The binder covers a mixed surface on a bacterial DUF3793 family protein, where strands, loops and helices present aromatic and aliphatic side chains, exposed backbone and several charged groups. The binder itself is an 88-residue helical minibinder.

Target sequence: MSTCCLNELLIRYSAPTLAGIKTGNLFAVTKRLDKNLKKSIAQFNFQANQKNIRLIPIKCQANRTLLYIYRPKFLEQDFRCKTCKYFLGNLGYPVEKASACLREYISRLSKSHEFLHEIGFFLGYPAEDVIGFIKRGPKEAKCNATWLVYSDVTRAQHTAKTYKTCSKIYYTNWQKGRSIESLTVPI

Starting binder sequence: MDKELEEILKSMEGSNSPLKEWKKEAAKKIRKYIKILEEKDLLTEKDLKQIKSMAESALMGADNGPEDLEEFLSILKKKKIKELKKSR

A model of the two together, with the target as the first chain:
């Protein structure tokens, strides 16, 4: 039986956000993977204070928690997108501030048994691709580049390759003993 | 198998994983678990809704989505078979 600490999961699943090249990442943690998750989250956020990065639980279930890590400044920049504001506005989101939209998303998710697909807007994926998935489903996707692509395939494939390279570099440095603190780039 | 779920699983199998090929291996195990549960008539509509929701999350949300769904199905299968034996 093996257990992983939260820091290893962050390296495995959120390196682009830790590196400051992606708005956010999302991953699930079970009690098997981290027995004292609240303490682990607090320790990460304490060391990441002043780096423009936050780690928060967005859905807690009996044996698993969905964790969202993000760059508040990048999220606010992403939410300047008119397409994003129009779509979320039509869903009743308070689109004047990204932080209010995030709070609203978390509130809706806590009341829902189902996954809410607008999460893609909070992860830094292109608005057109998030909307494409919601409206057209996976069959109509042009390709899979870590997310389902409906718009610019060439740009998406380049972005996915950048994220893949980042993740490989981060995991290698983690295995060599680099600390999570040194791998969390300040923005 | 549910047609929407099949489409989602095909998309997972084509995923370009940045670290390892375990996403493809997870999709194989997901199909295996679903097949076992379907053959034994152990999947409720609630179960299918949950499975589809987690599978959709894997396509546009959680970076460990395929692995998370695999673990969920492993636990579900053990629970359902245990309950089946208990009712006998």
């Amino acid at each position: 039986m093996s257990t992983c600490c939260l820091n290893e999961l962050l390296i495995r699943y959120s390196a682009p956000t830790l590196a400051g090249i992606k708005t956010g990442n999302l991953f699930a943690v079970t009690k098997r993977l981290d027995k004292n998750l609240k303490k682990s989250i607090a320790q990460f956020n304490f060391q990441a204070n002043q780096k423009n990065i936050r780690l928060i639980p967005i859905k807690c279930q009996a044996n698993r928690t969905l964790l969202y890590i993000y760059r508040p400044k990048f999220l606010e920049q992403d939410f300047r997108c008119k397409t994003c504001k129009y779509f979320l506005g039509n869903l009743g989101y308070p689109v004047e501030k990204a932080s209010a939209c995030l709070r609203e998303y978390i509130s809706r998710l806590s009341k829902s048994h189902e996954f809410l697909h607008e999460i893609g807007f909070f992860l830094g994926y292109p608005a057109e691709d998030v909307i494409g998935f919601i409206k057209r489903g996976p069959k109509e996707a042009k390709c899979n580049a870590t997310w389902l692509v409906y718009s610019d395939v060439t740009r998406a494939q380049h972005t996915a390759k950048t994220y893949k390279t980042c993740s490989k570099i981060y995991y290698t440095n983690w295995q060599k003993g680099r600390s999570i603190e040194s791998l969390t780039v300040p923005i | 198998m549910d047609k929407e779920l099949e489409e989602i699983l095909k998309s997972m199998e084509g995923s370009n994983s940045p670290l390892k090929e375990w996403k493809k291996e997870a999709a194989k195990k997901i199909r295996k678990y679903i097949k076992i549960l379907e053959e034994k008539d152990l999947l409720t509509e609630k179960d299918l809704k949950q499975i589809k929701s987690m599978a959709e999350s894997a396509l546009m949300g959680a970076d460990n989505g395929p692995e998370d769904l695999e673990e969920f199905l492993s636990i579900l299968k053990k629970k359902k078979i245990k309950e089946l034996k208990k009712s006998r």

All structures and binding effects described here come from computational prediction, not from laboratory tests. Substitutions are always in the binder, and each design is built from and compared with the working design, the best one so far.

## Design 1: N64M

Binder loop residue N64 lies against the target's Y13 and F27 and hydrogen-bonds to the backbone of its A28. Is N64M tolerated without loss of affinity?

Result: No, predicted affinity falls, and the binder has no reliable placement. Methionine lacks asparagine's amide, so the lost hydrogen bond is a likely cause. The starting sequence remains the working design.

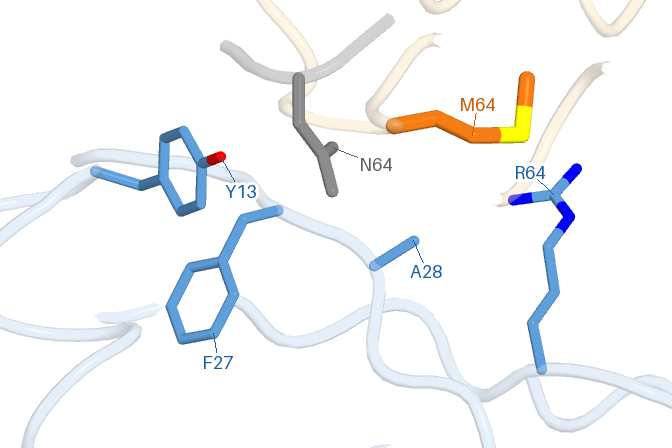
N64M beside target Y13, F27, A28 and R64, with the old side chain in gray, the new one in orange and target residues in blue. In every panel, a dashed line is a polar contact in that particular model; only those that persist from model to model count as bonds in the text.

## Design 2: K49Y and D63E

Binder K49, in helix 3, has no lasting target contact. Loop residue D63 touches target Y13, hydrogen-bonds to N25 and pairs backbone to backbone with L26. Would K49Y with D63E compromise the hold?

Result: Yes, the modelled hold weakens and the pose becomes uncertain. A longer acid may fit this tightly bonded spot poorly, but either substitution could be responsible. Both are dropped.

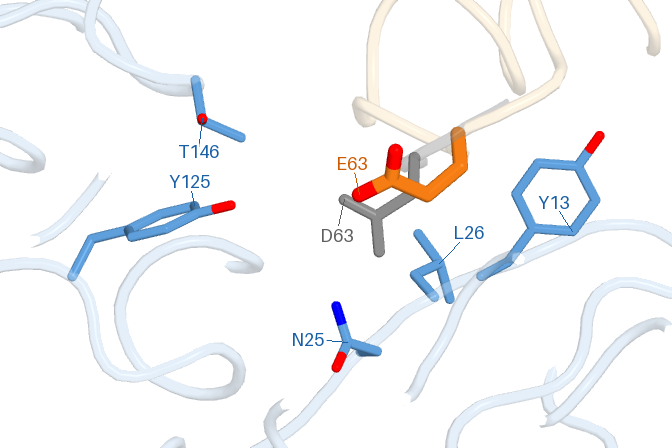
D63E near target Y13, N25 and L26.

## Design 3: M60W

The binder's loop residue M60 nestles against target V130, F133 and W147. Does M60W reduce how well the binder holds on?

Result: Yes, the predicted hold is reduced, with no dependable pose. Methionine can bend to fit among hydrophobic neighbours, whereas tryptophan's rigid rings are probably too bulky. M60 stays.

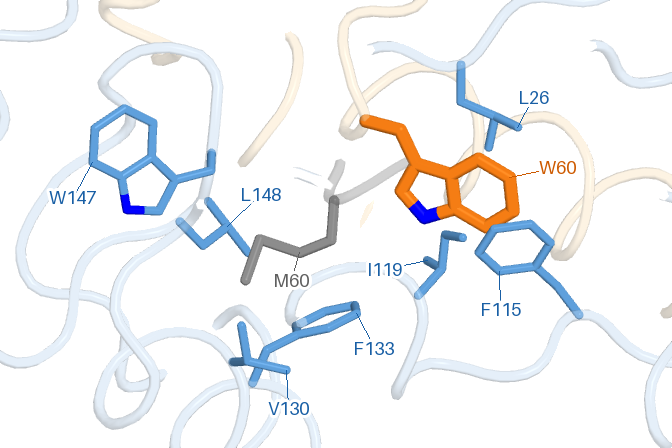
M60W, overlaid on the earlier pose, among target V130, F133, W147 and L148.

## Design 4: N64Y

Binder N64 bonds to the target's A28 backbone beside the rings of Y13 and F27. What is the verdict on N64Y?

Result: Unfavourable, with weaker predicted binding and no settled placement. Tyrosine can hydrogen-bond, but its hydroxyl probably reaches too far to replace the short amide. N64 is kept.

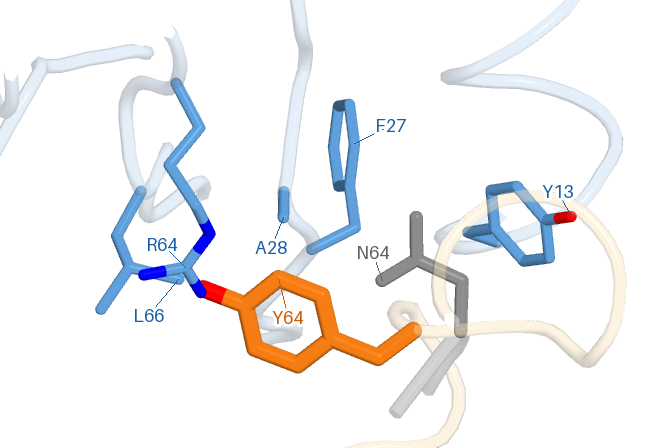
N64Y, overlaid on the earlier pose, near target Y13, F27 and A28.

## Design 5: W22D and G61V

Binder W22, in helix 2, makes no consistent target contact, while loop residue G61 grazes target L26, F115, I119 and L123. What do W22D and G61V do to affinity?

Result: They lower it in the prediction, leaving the pose unresolved. Valine may crowd the loop, or losing tryptophan may unsettle the binder's fold. The effects cannot be separated, and neither substitution is kept.

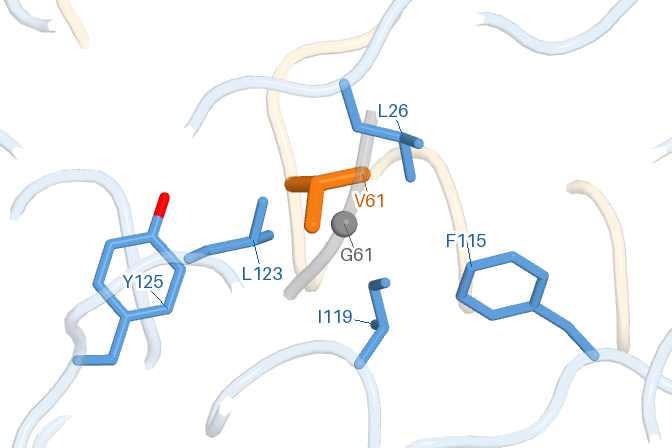
G61V among target L26, F115, I119 and L123.

## Design 6: S11T and D63K

Binder S11, in helix 1, makes a backbone hydrogen bond to target N144, and D63 engages target Y13, N25 and L26. Does S11T with D63K raise binding?

Result: It does not; computed binding drops and no clear pose emerges. Lysine reverses the charge and cannot accept hydrogen bonds as aspartate does, though S11T may contribute too. Both are discarded.

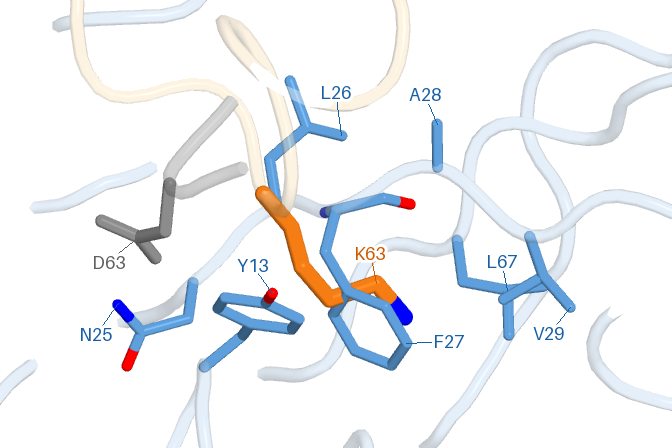
D63K, overlaid on the earlier pose, near target Y13, N25 and L26.

## Design 7: E7K

Binder E7, in helix 1, only brushes target K139. Is E7K tolerated?

Result: No, predicted affinity is lost, along with a trustworthy pose. Placing one lysine near another may cause repulsion, although so faint a contact is thin evidence. E7 stays.

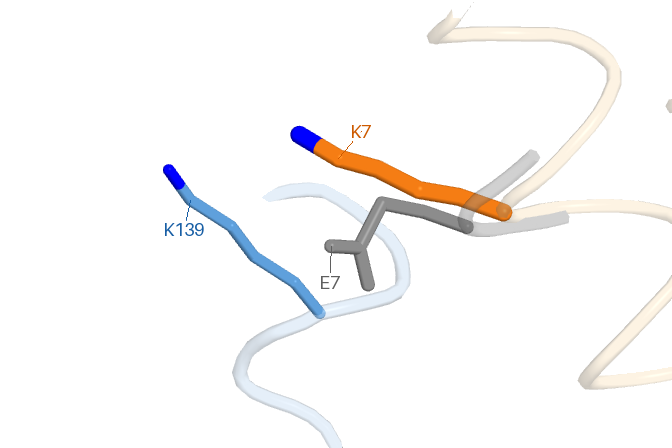
E7K near target K139.

## Design 8: P18F

Binder P18, in the loop before helix 2, makes glancing contact with target K164. Would P18F compromise the hold?

Result: Unlikely; the hold is predicted to tighten greatly. F18 lies along a target helix, against K164, S167, K168 and Y171. Lysine stems and a tyrosine ring offer nonpolar surface that phenylalanine probably covers much better than proline. Binder L19 also gains contact with target Y13, although binder K20 comes near the like-charged K164. The P18F variant becomes the working design.

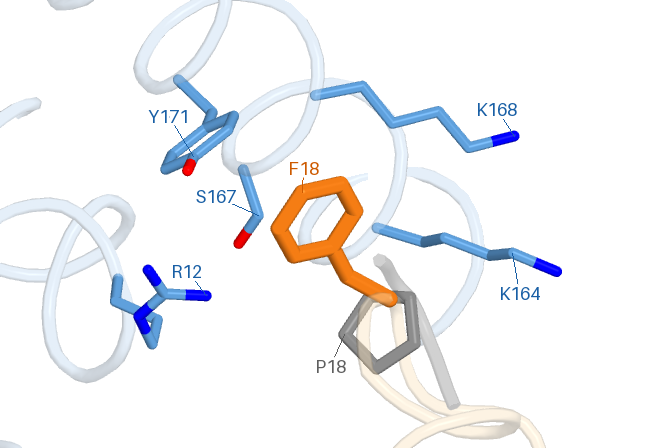
P18F with target K164, S167, K168 and Y171.

## Design 9: E67F

Binder E67, in helix 4, lightly touches target Y13. Does E67F reduce the binder's hold?

Result: Yes, the modelled hold is sharply reduced and the placement is unreliable. This position may suit a polar side chain, but the light contact does not explain so large a loss. E67 is retained.

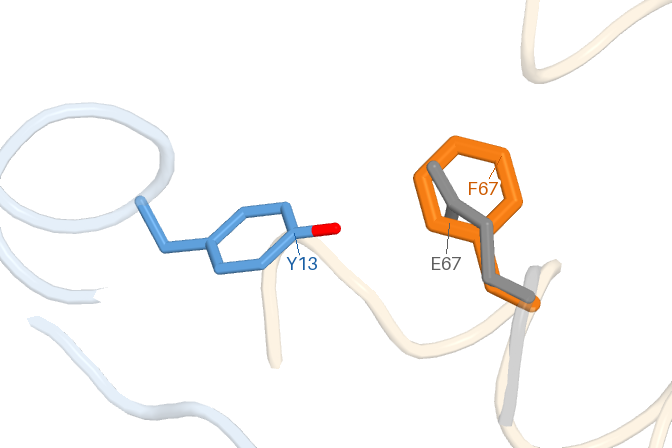
E67F beside target Y13.

## Design 10: K49H and A62R

In the working design, binder K49 forms a salt bridge with target E114, and loop residue A62 skims target L26, F27 and L66. What is the verdict on K49H with A62R?

Result: Strongly unfavourable, with much weaker predicted binding and no credible pose. Histidine probably forfeits the salt bridge, and arginine brings charge into hydrophobic surroundings. Either could hurt, and both are dropped.

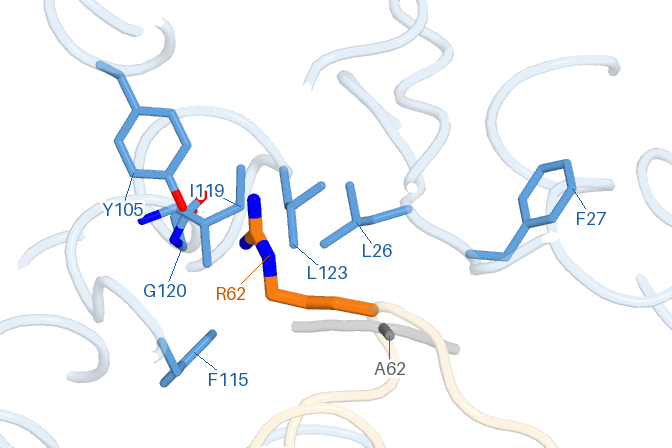
A62R, overlaid on the earlier pose, near target L26, F27, F115 and I119.

## Design 11: D63E

Binder D63 touches target Y13, bonds to N25 and pairs with the L26 backbone, to which it makes a further hydrogen bond. What does D63E alone do to affinity?

Result: It lowers predicted affinity. E63 keeps the Y13 and N25 contacts and the backbone pairing, but loses the further bond to L26. The extra methylene probably carries the carboxylate out of position. D63 stays.

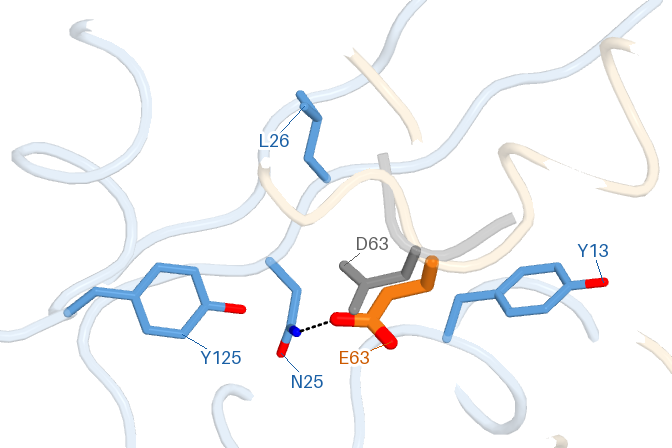
D63E with target Y13, N25, L26 and Y125.

## Design 12: E56Y and A62M

Binder E56, in helix 3, rests on target F115 and F133, while A62 scarcely reaches target L26, F27 and L66. Does E56Y with A62M raise binding?

Result: It does, according to the prediction. Y56 lies against target H117, F133 and P138, and M62 extends across L26, F27, A28, L66 and F115. Elsewhere, binder W22 meets target R12, binder M60 reaches target Y125, and binder E67 hydrogen-bonds to target Y13. Fuller coverage of nonpolar surface is the likely reason, though neither substitution can be credited alone. Both join P18F in the working design.

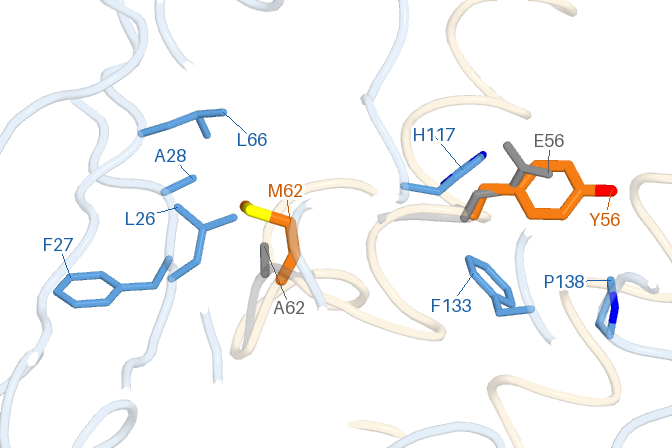
A62M and E56Y with target L26, F27, A28, L66, H117, F133 and P138.

## Design 13: S57F and F72Y

Binder S57, in helix 3, sits against target F115, while F72, in helix 4, has no regular target contact. Are S57F and F72Y tolerated together?

Result: No, computed affinity declines. F57 adds contacts with target L26, L66 and L109, and Y72 stays off the interface. The pose shifts, however: binder S11 loses its bond to target N144, and binder F18 leaves target S167 and K168. The bulky ring may displace the binder, though F72Y could share the blame. Neither is kept.

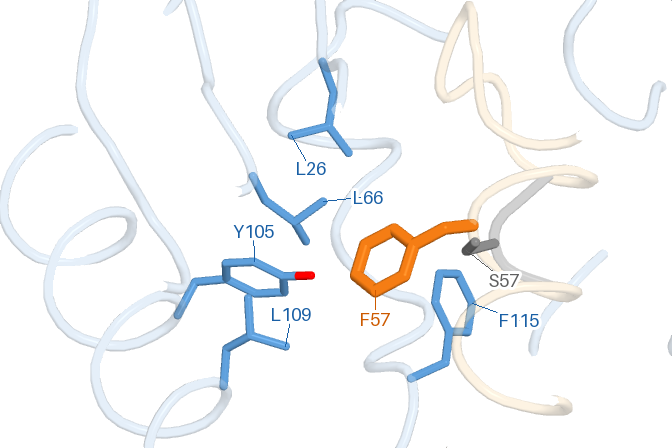
S57F among target L26, L66, L109 and F115.

## Design 14: K35E

Binder K35, in helix 2, has no persistent contact with the target. Would K35E compromise the hold?

Result: Yes, the predicted hold is far weaker. E35 makes no steady contact either, yet binder F18 slides from target K164 and S167 toward Q157 and A160, and the bond from binder S11 to target N144 disappears. The charge reversal may act indirectly through the binder's structure, but the contacts reveal no direct cause. K35 stays.

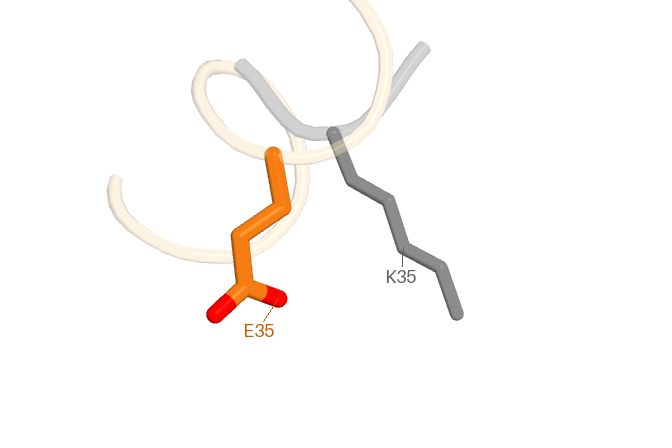
K35E, with no target residue close enough to be drawn.

## Design 15: D63E and I75E

Binder D63 holds target Y13, N25 and L26, while I75, in helix 4, makes no stable target contact. Does D63E with I75E reduce the hold?

Result: Yes, the modelled hold is reduced. E63 again lacks the extra bond to target L26, and E75 stays off the interface. Contacts also lapse between binder F18 and target K164, binder M60 and target V130, and binder E67 and target Y13. D63E may account for this, or an acid at position 75 may disturb the fold. Both are dropped.

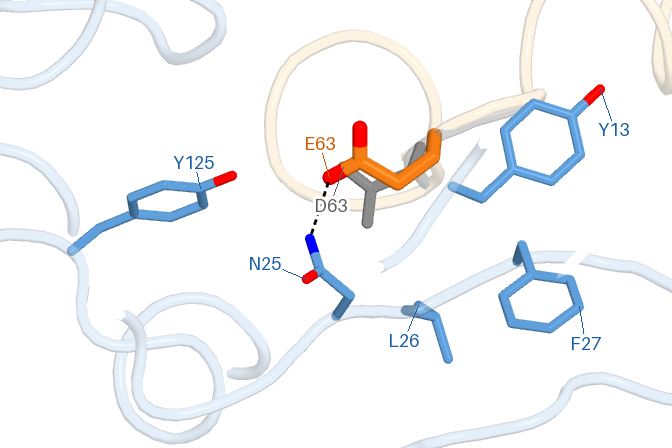
D63E near target Y13, N25, L26 and F27.

## Design 16: D63E and E70A

Binder E70, in helix 4, has no sustained target contact, unlike D63 with its links to target Y13, N25 and L26. What is the verdict on D63E with E70A?

Result: Neutral, with predicted binding about the same. E63 loses the extra bond to target L26, and A70 remains off the interface. Meanwhile binder N16 bonds to target K164, and binder K20 moves away from that like charge, which may offset the loss. The working design is unchanged.

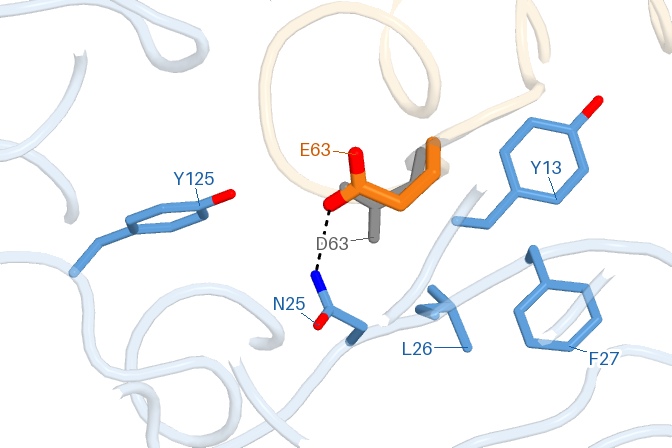
D63E beside target Y13, N25, L26 and Y125.

## Design 17: N64V

Binder N64 still touches target Y13 and F27 and bonds to the A28 backbone. What does N64V do to affinity?

Result: It lowers predicted affinity steeply, leaving no convincing pose. Valine is near asparagine in size, but branched and nonpolar. Together with the methionine and tyrosine results, this suggests the site needs a short, polar side chain. N64 stays.

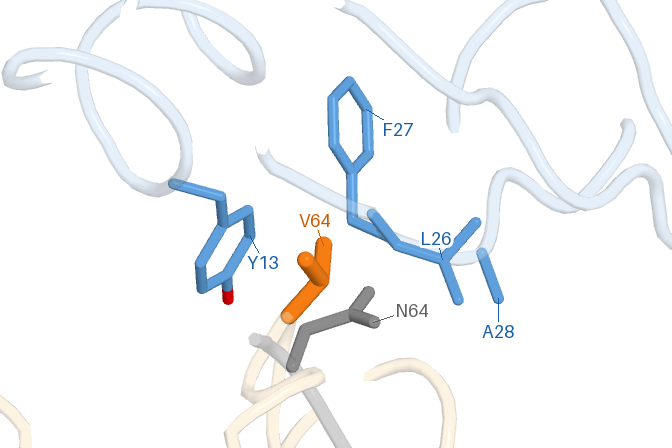
N64V, overlaid on the earlier pose, near target Y13, L26, F27 and A28.

## Design 18: S57F and D63E

Binder S57 touches target F115, and D63 engages target Y13, N25 and L26. Does S57F with D63E raise binding?

Result: It does not; computed binding falls. F57 again reaches target L26, L66 and L109, while E63 gives up the extra bond to L26. Binder F18 loses target Y171, and binder L19 loses target R12. The local gain seems to cost contacts elsewhere, though the blame cannot be divided. Neither substitution is kept.

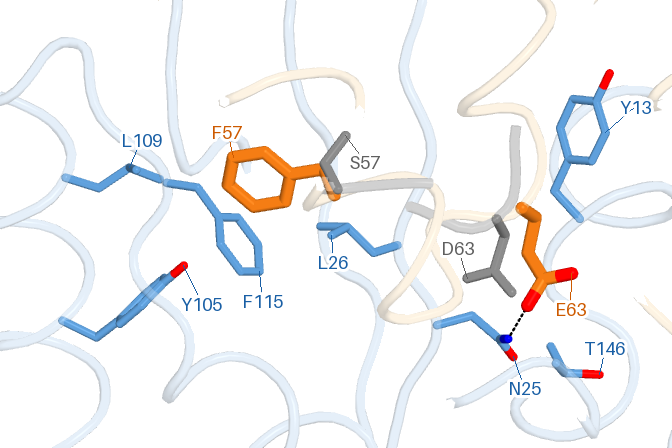
D63E and S57F with target Y13, N25, L26, L109 and F115.

## What this target wants

The best design overall is design 12, carrying P18F, E56Y and A62M. Its modelled interface is confident, and it is predicted to bind far better than the start.

Final binder sequence: MDKELEEILKSMEGSNSFLKEWKKEAAKKIRKYIKILEEKDLLTEKDLKQIKSMAYSALMGMDNGPEDLEEFLSILKKKKIKELKKSR

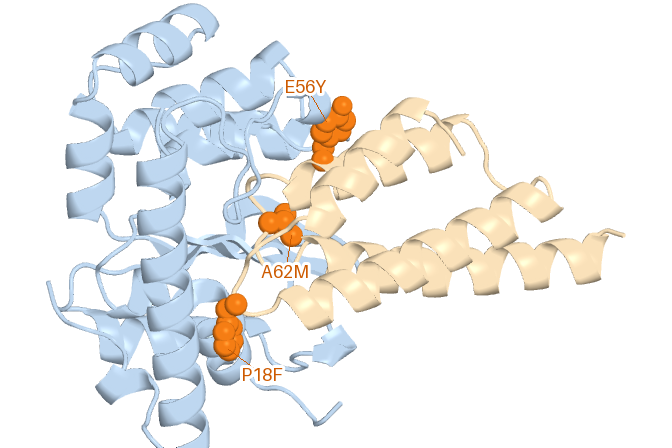
The whole final complex, with the target in pale blue, the binder in pale orange and the side chains that differ from the start as orange spheres.

The predictions favour a central binder loop that combines hydrophobic packing with short polar side chains. Flexible M60 suits the target's V130, F133 and W147, alongside binder L59. Binder D63 and N64 bond to the target strand spanning N25 to A28. Every replacement tried for N64 lowers predicted binding, and glutamate at 63 at best breaks even.

Around this loop, the predictions favour more nonpolar coverage. The clearest case is phenylalanine at binder position 18, against the target helix running from K164 to Y171. Tyrosine at 56 and methionine at 62 help as a pair, covering target H117, F133 and P138 and the patch around L26 and F115. The final model also keeps salt bridges from binder K49, D68 and E71 to target E114, R64 and R32, respectively.

The predictions argue against large rings at binder positions 60 and 67, and against charge reversal at 7 or 35, even though those two make little or no contact. Phenylalanine at 57, valine at 61, arginine at 62 and lysine at 63 also look best avoided, although each appears only alongside another substitution. Added bulk seems to pay only where it leaves the rest of the interface in place.